# Reshaping a minibinder against a Photobacterium haloacid dehalogenase

The binder covered a helical surface of Photobacterium haloacid dehalogenase, where aromatic and aliphatic side chains lay among charged ones. It was a 67-residue minibinder and met this surface with its second and third helices and the loop between them.

Target sequence: MQAVCFDFDGTLVDSEVFHAGNWSQYFARYGVEVSPADFLKEFAGVPWEKVAAAFHEAHGLAHCPTITVRDMEALTFDALVAGLMPVRPGAEDMIKQLHGSLPLAVVTGAPRHYVEGILGKLGWLAYFDHIVCGEDVISNKPSPDIYLLACERLGLPTDKVVAIEDSETGAQSAHSAGLRLVVVNDLHSVGVGKTNYRYPTLTHASQHQSDWLVA

Starting binder: MSSFYEEFLEKLKERLDEEDYEFFESMFDKAKESGIPGFLEYAFHNALNFIKYEDPEFYEELMKKFR

Backbone model:
């Protein structure tokens, strides 16, 4: 294999845990105890406007839910600037080990400013030869287009590039593009039928790196 | 690039109430202090997203000028 493309959210950083923790802190200000785990169970993938509306309805808050969304955006931004985004286990070690040996890319549906801000704060920006973001394509994951664009920018055929993903949506995107797929998720069902390179974490994937990286 | 964000903030100040303007100005100040260029873009898109929902006419005006 001649390059590695990393998904961002859930693969390099634990953004769902980050946001769940921030919402849990916010709820605590109103005497509402919702653990980050319980937040994820109920609200993972739910737009913040709907989370705020549900919070206000459940607790009889008279204020407009848009004020809650604004407060959460400020809290989240302060946490990002403070460097509080959790990294996934093994992410930094793998990036540092592979950097200089072969080209690395980030391939994400997330906005460029979000990804570059966080990578800049982590000091990881210089490790990546390319960052391909949601605004670079018309159709986001599960469309193959974002991975096809990444391979074009790398100047490599799709069968020489590895994609590392944590989600079924991202796994479908990389698989449909013809990349070698590695899945990192505790749920062993993610990527079934698309790859045999399935690991709980990047630490485990690194321990088996010769299986998926060496042609 | 600082001229771009300074001009944008001047437009916000002309149209937004004092509390909303100070909120976004504070985000830009923190982004500048961070030294991370991506956080300036973050603050910019956050303000645009707020305005898109609160004042769609102003949003369209801003998009014509600041794309």
């Amino acid at each position: 294999m001649q390059a590695v493309c990393f998904d961002f959210d859930g693969t390099l950083v634990d953004s769902e845990v980050f946001h769940a923790g921030n919402w849990s802190q916010y709820f605590a200000r109103y005497g509402v105890e919702v653990s980050p785990a319980d937040f994820l169970k109920e609200f993972a993938g739910v737009p913040w406007e709907k989370v705020a509306a549900a919070f206000h309805e459940a607790h009889g808050l008279a204020h407009c839910p848009t004020i809650t969304v604004r407060d959460m955006e400020a809290l989240t931004f302060d946490a990002l600037v403070a460097g509080l985004m959790p990294v996934r286990p093994g992410a930094e070690d793998m990036i540092k080990q592979l950097h200089g040996s072969l080209p690395l890319a980030v391939v994400t549906g997330a906005p460029r400013h979000y990804v570059e801000g966080i990578l800049g704060k982590l000091g990881w920006l210089a490790y990546f030869d390319h960052i391909v973001c949601g605004e670079d394509v018309i159709s986001n994951k599960p469309s193959p287009d974002i991975y096809l664009l990444a391979c074009e920018r790398l100047g490599l055929p799709t069968d020489k590039v590895v994609a590392i993903e944590d989600s079924e949506t991202g796994a479908q995107s990389a698989h449909s593009a013809g990349l070698r797929l590695v899945v990192v998720n505790d749920l062993h069902s993610v990527g079934v039928g698309k790859t045999n390179y399935r690991y709980p974490t990047l630490t485990h994937a690194s321990q088996h790196q010769s299986d998926w990286l060496v042609a | 690039m600082s001229s771009f964000y300074e001009e944008f903030l001047e437009k916000l100040k002309e149209r937004l109430d004092e509390e909303d303007y100070e909120f976004f100005e504070s985000m830009f100040d923190k982004a500048k202090e961070s030294g991370i260029p991506g956080f300036l873009e973050y603050a910019f898109h956050n303000a645009l997203n707020f305005i898109k929902y609160e004042d769609p006419e102003f949003y369209e005006e801003l998009m014509k000028k600041f794309r």

All structures here were modelled, and every effect on binding came from a calculated interface score rather than an experiment. Each variant was built on the template, meaning the best design so far, and compared with it. Replacements always refer to the binder.

## Helix 2 and the connecting loop

The first variant changed alanine 31 to tyrosine and was predicted to bind more weakly. Ala31 had rested against the target's Phe77, whereas the variant could not be placed reliably on the target. A phenol ring may have been too large for a space that suited a methyl group.

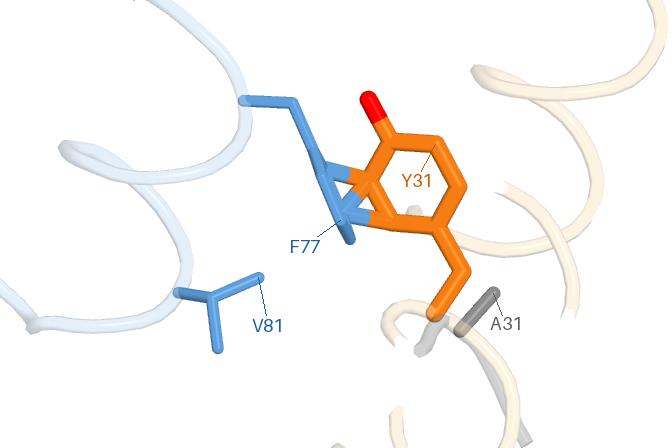
Alanine 31 to tyrosine near target Phe77 and Val81, with the old side chain in gray, the new one in orange and target residues in blue. In every panel, a dashed line is a polar contact in that particular model; the discussion ignores those that don't recur across predictions.

Replacing phenylalanine 23 with tyrosine and isoleucine 36 with arginine gave much lower predicted affinity. Phe23 had lain against target Arg70 and Ala74, and Ile36, in the loop, against Gly117, Gly120 and Lys121. The new binding arrangement was uncertain. Arginine might have been repelled by that lysine, but neither replacement was tested alone.

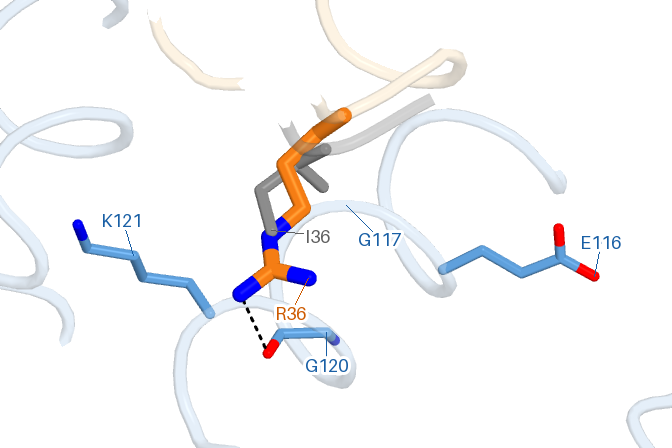
Isoleucine 36 to arginine, with target Glu116, Gly117, Gly120 and Lys121.

With phenylalanine 24 changed to tyrosine and glycine 38 to alanine, the design was far superior by the score and became the template. Position 24, previously without a lasting contact, now grazed target Arg70. Gly38, in helix 3, had only brushed target His113 and Gly117, while Ala38 settled against Glu116. Alanine adds a little packing surface and favors helices more than glycine does, although the credit belonged to the pair. The gain came despite binder Ile36 leaving target Gly117 and binder Phe39 leaving Lys121.

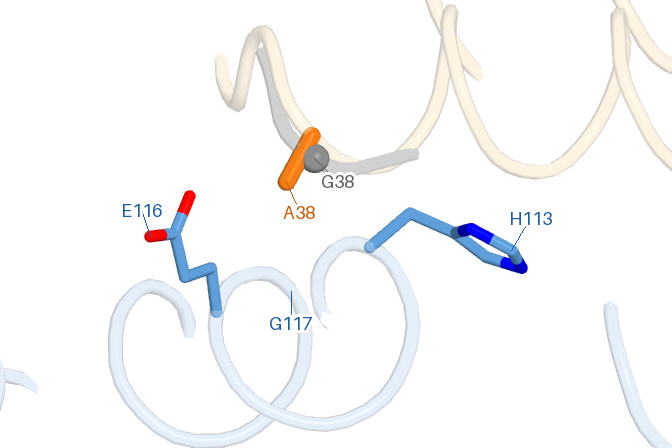
Glycine 38 to alanine, with target His113, Glu116 and Gly117.

## Helix 3 and the surface around target Phe77

Phenylalanine 23 to tryptophan, combined with phenylalanine 39 to aspartate, was predicted to bind much more weakly. Phe23 had covered target Arg70 and Ala74, and Phe39 had nestled among Phe77, Leu80, Val81 and Gly117. No dependable model of the complex emerged. Burying a carboxylate in such nonpolar surroundings is usually costly, and the larger indole at 23 could also have interfered.

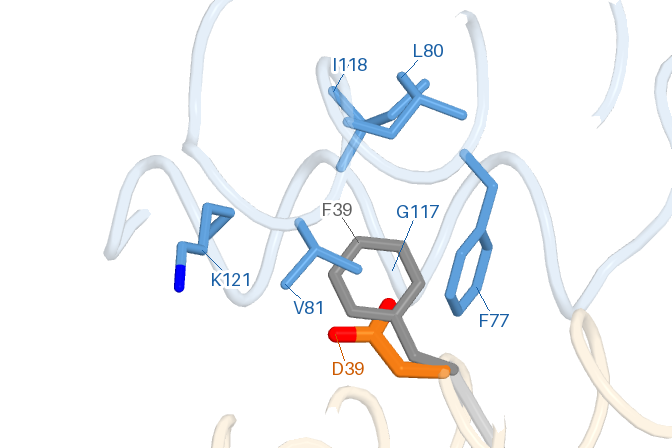
Phenylalanine 39 to aspartate, with target Phe77, Leu80, Val81, Gly117, Ile118 and Lys121.

Predicted affinity was lower after changing glutamate 41 to aspartate and tyrosine 42 to phenylalanine. Position 41 still skimmed target His113, and the ring at 42 still met Phe77, Leu80, His113 and Tyr114. Binder Ala31 lost touch with target Phe77, but otherwise the contacts offered little explanation.

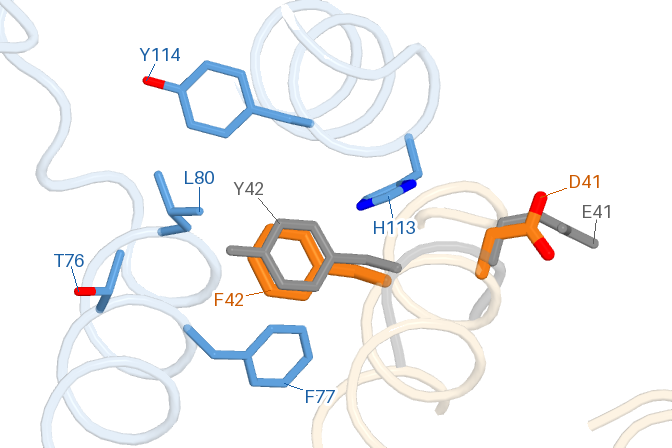
Tyrosine 42 to phenylalanine and glutamate 41 to aspartate, with target Phe77, Leu80, His113 and Tyr114.

## The edge near target Arg70

Aspartate 20 to threonine left predicted affinity about the same, and the template stayed. Asp20, in helix 2, had formed a salt bridge with target Arg70, while threonine found no steady partner. That ion pair seemed to contribute little, as is common where water competes for the charges.

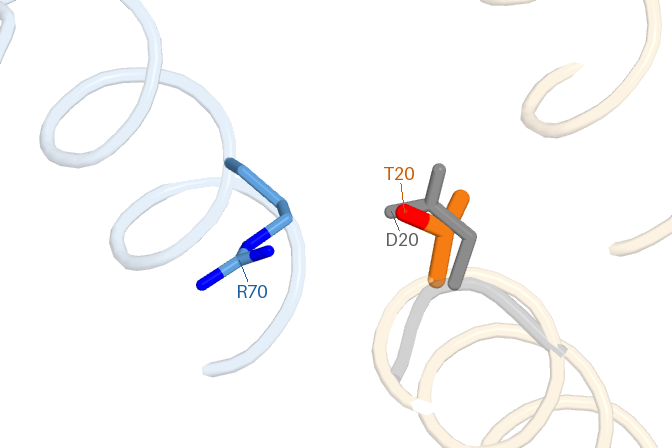
Aspartate 20 to threonine, with target Arg70.

Changing phenylalanine 50 to tyrosine, in helix 3, made no real difference to the score. A glancing contact with target Arg70 became a hydrogen bond, which may only have repaid the cost of taking both groups away from water. The replacement was not kept.

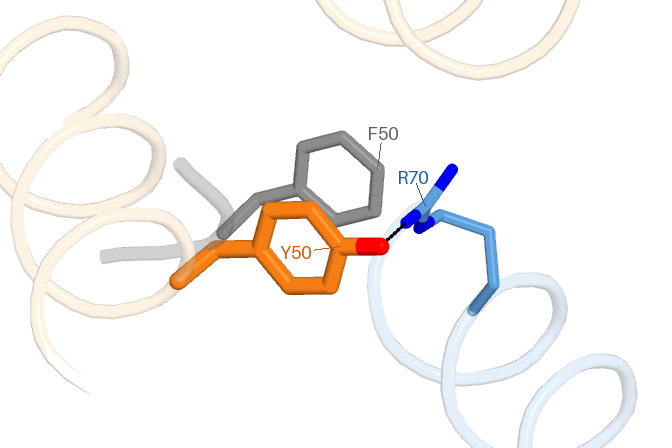
Phenylalanine 50 to tyrosine, with target Arg70.

## Helix 3 between target Phe77 and Glu116

The next variant paired alanine 38 to threonine with phenylalanine 39 to leucine and was far inferior by the score. Thr38 stayed against target Glu116 and added a hydrogen bond to its backbone. Leu39 retained target Phe77, Val81 and Gly117 but no longer reached Leu80. Leucine may have filled the site less completely than a ring, and β-branched threonine may have suited the helix less well than alanine.

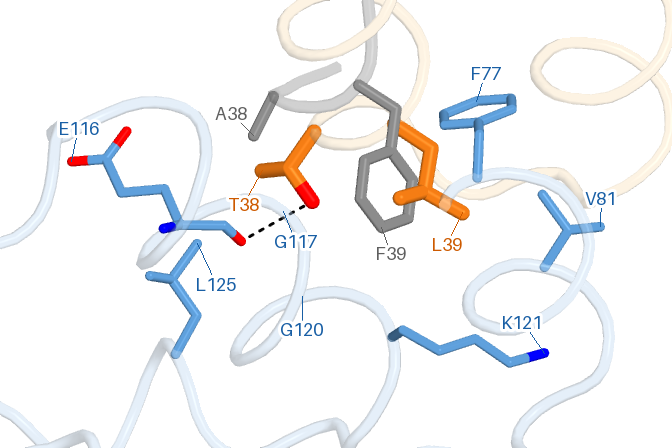
Phenylalanine 39 to leucine and alanine 38 to threonine, with target Phe77, Val81, Glu116 and Gly117.

A variant carrying only tyrosine 42 to methionine was predicted to bind more tightly and took over as the template. Methionine kept the contacts with target Phe77, Leu80 and His113 but gave up Tyr114. Elsewhere, binder Tyr24 closed onto target Arg70, Met27 reached Ala74, and Phe39 regained Lys121. A flexible nonpolar chain plausibly let both helices seat better than a rigid ring had.

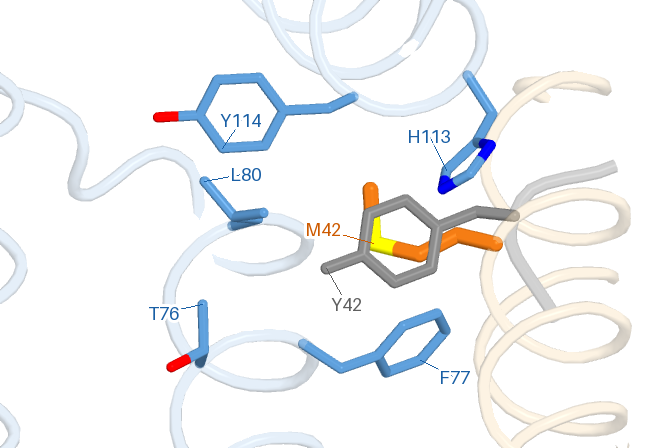
Tyrosine 42 to methionine, with target Phe77, Leu80, His113 and Tyr114.

## The later turns of helix 3

Phenylalanine 50 to glutamine lowered predicted affinity. In this template Phe50 lay firmly against target Arg70, whereas glutamine only brushed Arg70 and Glu73. Binder Tyr24 also lost its contact with target Arg70, as did Met27 with Ala74 and Phe39 with Phe77. Since tyrosine had been tolerated earlier, an aromatic face, which suits arginine well, appeared to matter here.

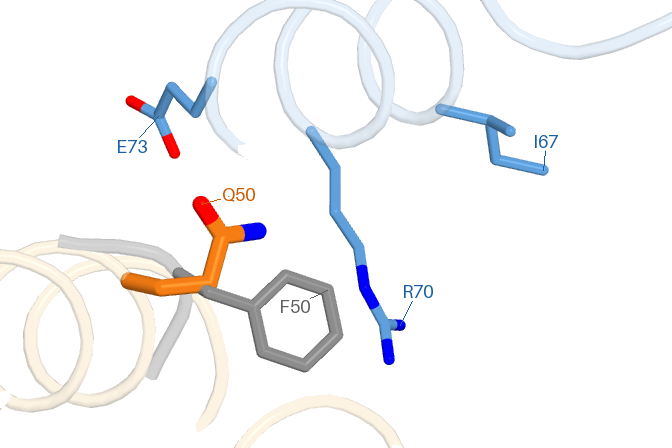
Phenylalanine 50 to glutamine, with target Ile67, Arg70 and Glu73.

Glutamate 41 to aspartate, this time with phenylalanine 50 to lysine, was predicted to bind far more weakly. Position 41 remained against target His113. Lys50 traded the packing against target Arg70 for a salt bridge with Glu73, and binder Tyr24, Met27 and Phe39 lost the same contacts as in the previous variant. The new ion pair apparently could not make up for the missing ring, though Asp41 may have shared the blame.

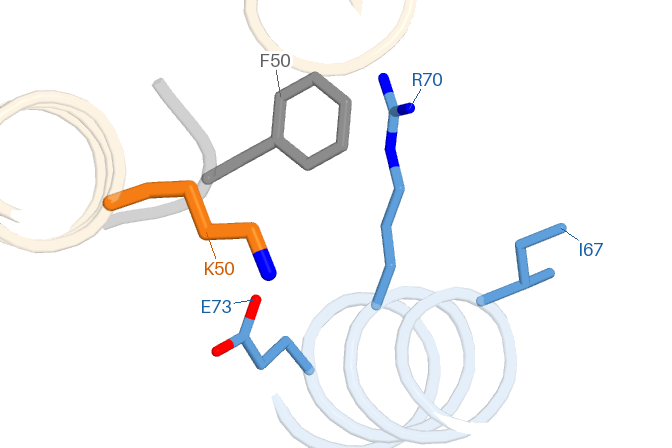
Phenylalanine 50 to lysine, with target Ile67, Arg70 and Glu73.

The score was essentially unchanged by isoleucine 51 to valine, which was not adopted. Neither side chain made lasting contact with the target, so trimming one carbon probably mattered little to the interface.

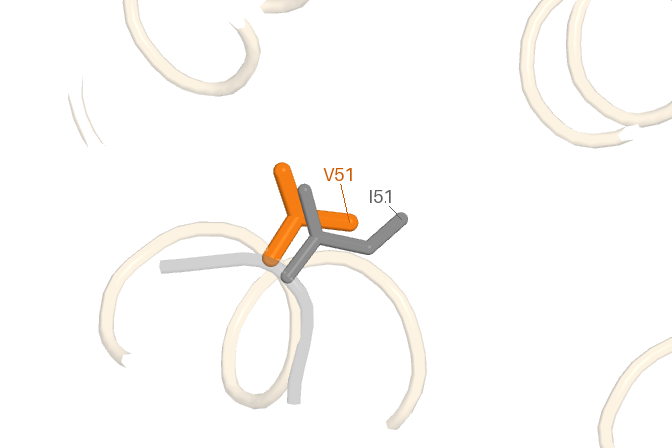
Isoleucine 51 to valine, with no target residue near enough to be drawn.

## Both helices along the target Phe77 face

Methionine 27 to isoleucine, together with asparagine 46 to alanine, gave far lower predicted affinity. Ile27, in helix 2, kept target Phe77 but lost Ala74. Ala46, in helix 3, gave up asparagine's light contacts with target Glu73 and Phe77, and binder Tyr24 slipped off Arg70. Branching near the backbone at 27 or an empty space at 46 could have been responsible.

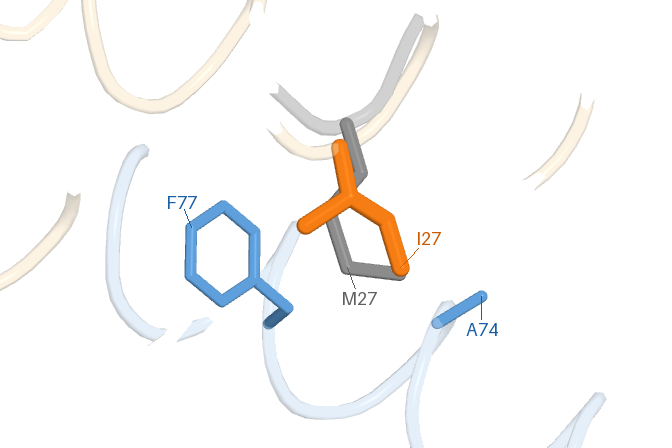
Methionine 27 to isoleucine, with target Ala74 and Phe77.

When phenylalanine 39 to valine accompanied phenylalanine 50 to tyrosine, the result was far inferior by the score. Val39 touched only target Phe77, abandoning Leu80, Val81, Gly117 and Lys121, and binder Ala38 lost target His113. Tyr50 kept target Arg70 and added Ile67. Tyrosine alone had been neutral on an earlier template, so the short valine was the likelier cause.

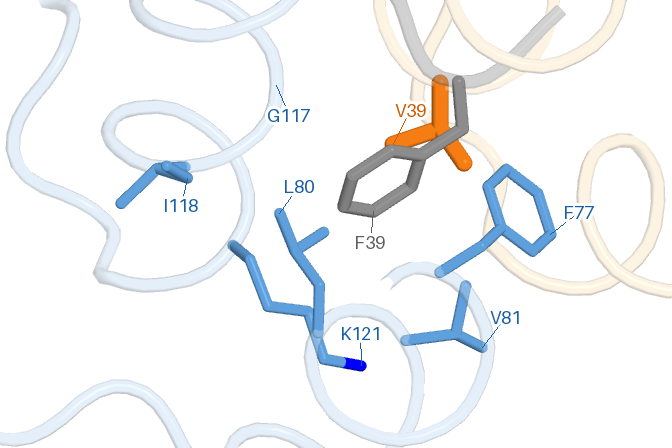
Phenylalanine 39 to valine, with target Phe77, Leu80, Val81, Gly117, Ile118 and Lys121.

Combining aspartate 20 to threonine with methionine 27 to glutamine raised predicted affinity, and both replacements entered the template. Thr20 again gave up the salt bridge with target Arg70. Gln27 stayed on target Phe77 but lost Ala74, while binder Glu54 gained a contact with target Thr66. Threonine's earlier neutrality hinted at a role for glutamine, which is unbranched near the backbone like methionine but has a polar tip. It was never tested alone, however, and the local contacts did not explain the gain.

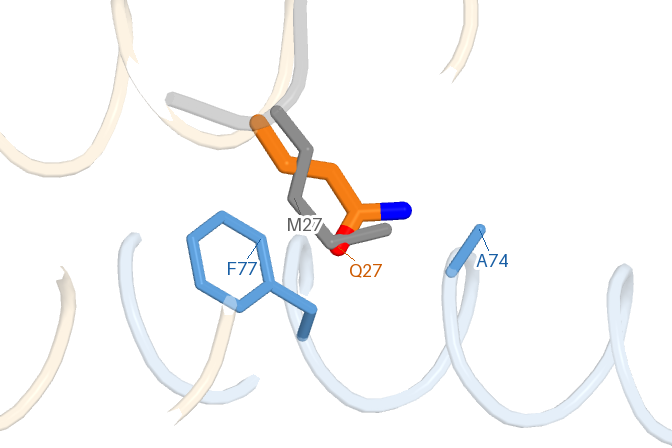
Methionine 27 to glutamine, with target Ala74 and Phe77.

Serine 26 to asparagine was about level with the template by the score and was not retained. This helix 2 position held no steady target contact with either small polar side chain.

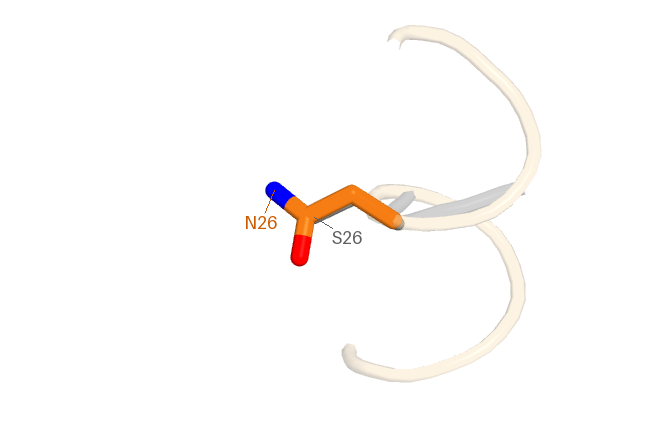
Serine 26 to asparagine, with no target residue close enough to show.

Glutamate 41 to tyrosine plus methionine 42 to glutamine was predicted to bind much more weakly. Tyr41 lay against target His113, as glutamate had. Gln42 kept target Phe77 and His113 and formed a hydrogen bond to the histidine, but lost Leu80. An amide may have been a poor substitute for methionine beside that leucine, although the bulkier Tyr41 could not be ruled out.

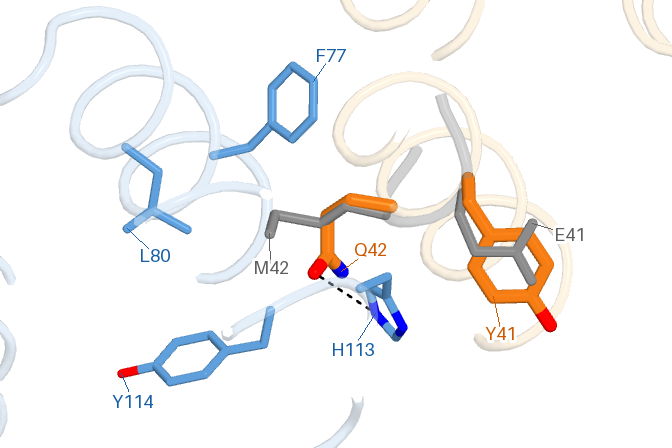
Methionine 42 to glutamine and glutamate 41 to tyrosine, with target Phe77, Leu80, His113 and Tyr114.

## The whole interface

The best design carried Thr20, Tyr24, Gln27, Ala38 and Met42. It was far superior to the starting binder by the score, and its interface was modelled with confidence.

Final binder: MSSFYEEFLEKLKERLDEETYEFYESQFDKAKESGIPAFLEMAFHNALNFIKYEDPEFYEELMKKFR

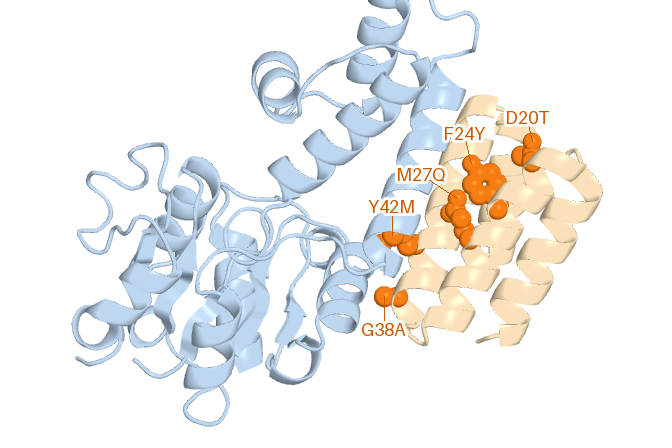
The final complex, with the target in pale blue, the binder in pale orange and the side chains that differ from the start as orange spheres.

The predictions favored nonpolar coverage of target Phe77, Leu80 and Val81, with a full aromatic ring at binder position 39 and flexible methionine at 42. Around target Arg70 they favored aromatic side chains: binder Phe23, Tyr24, and phenylalanine or tyrosine at 50. Small Ala38 suited target His113 and Glu116, with the caveat that it arrived together with Tyr24. Likewise, Gln27 against target Phe77 was favored in company with Thr20.

Binder Ile36 against target Gly120 and Lys121, Glu41 and His45 against His113, and the salt bridge from binder Lys30 to target Asp78 all persisted, though their separate worth was untested. Binder positions 26 and 51 tolerated conservative replacements.

The predictions argued against a bulky ring at 31, losing the ring at 50 and, on evidence from paired replacements, smaller or charged residues at 39. New hydrogen bonds and salt bridges did not rescue variants that lost packing, so the modelled preference was for close-fitting nonpolar and aromatic surfaces ahead of extra polar contacts.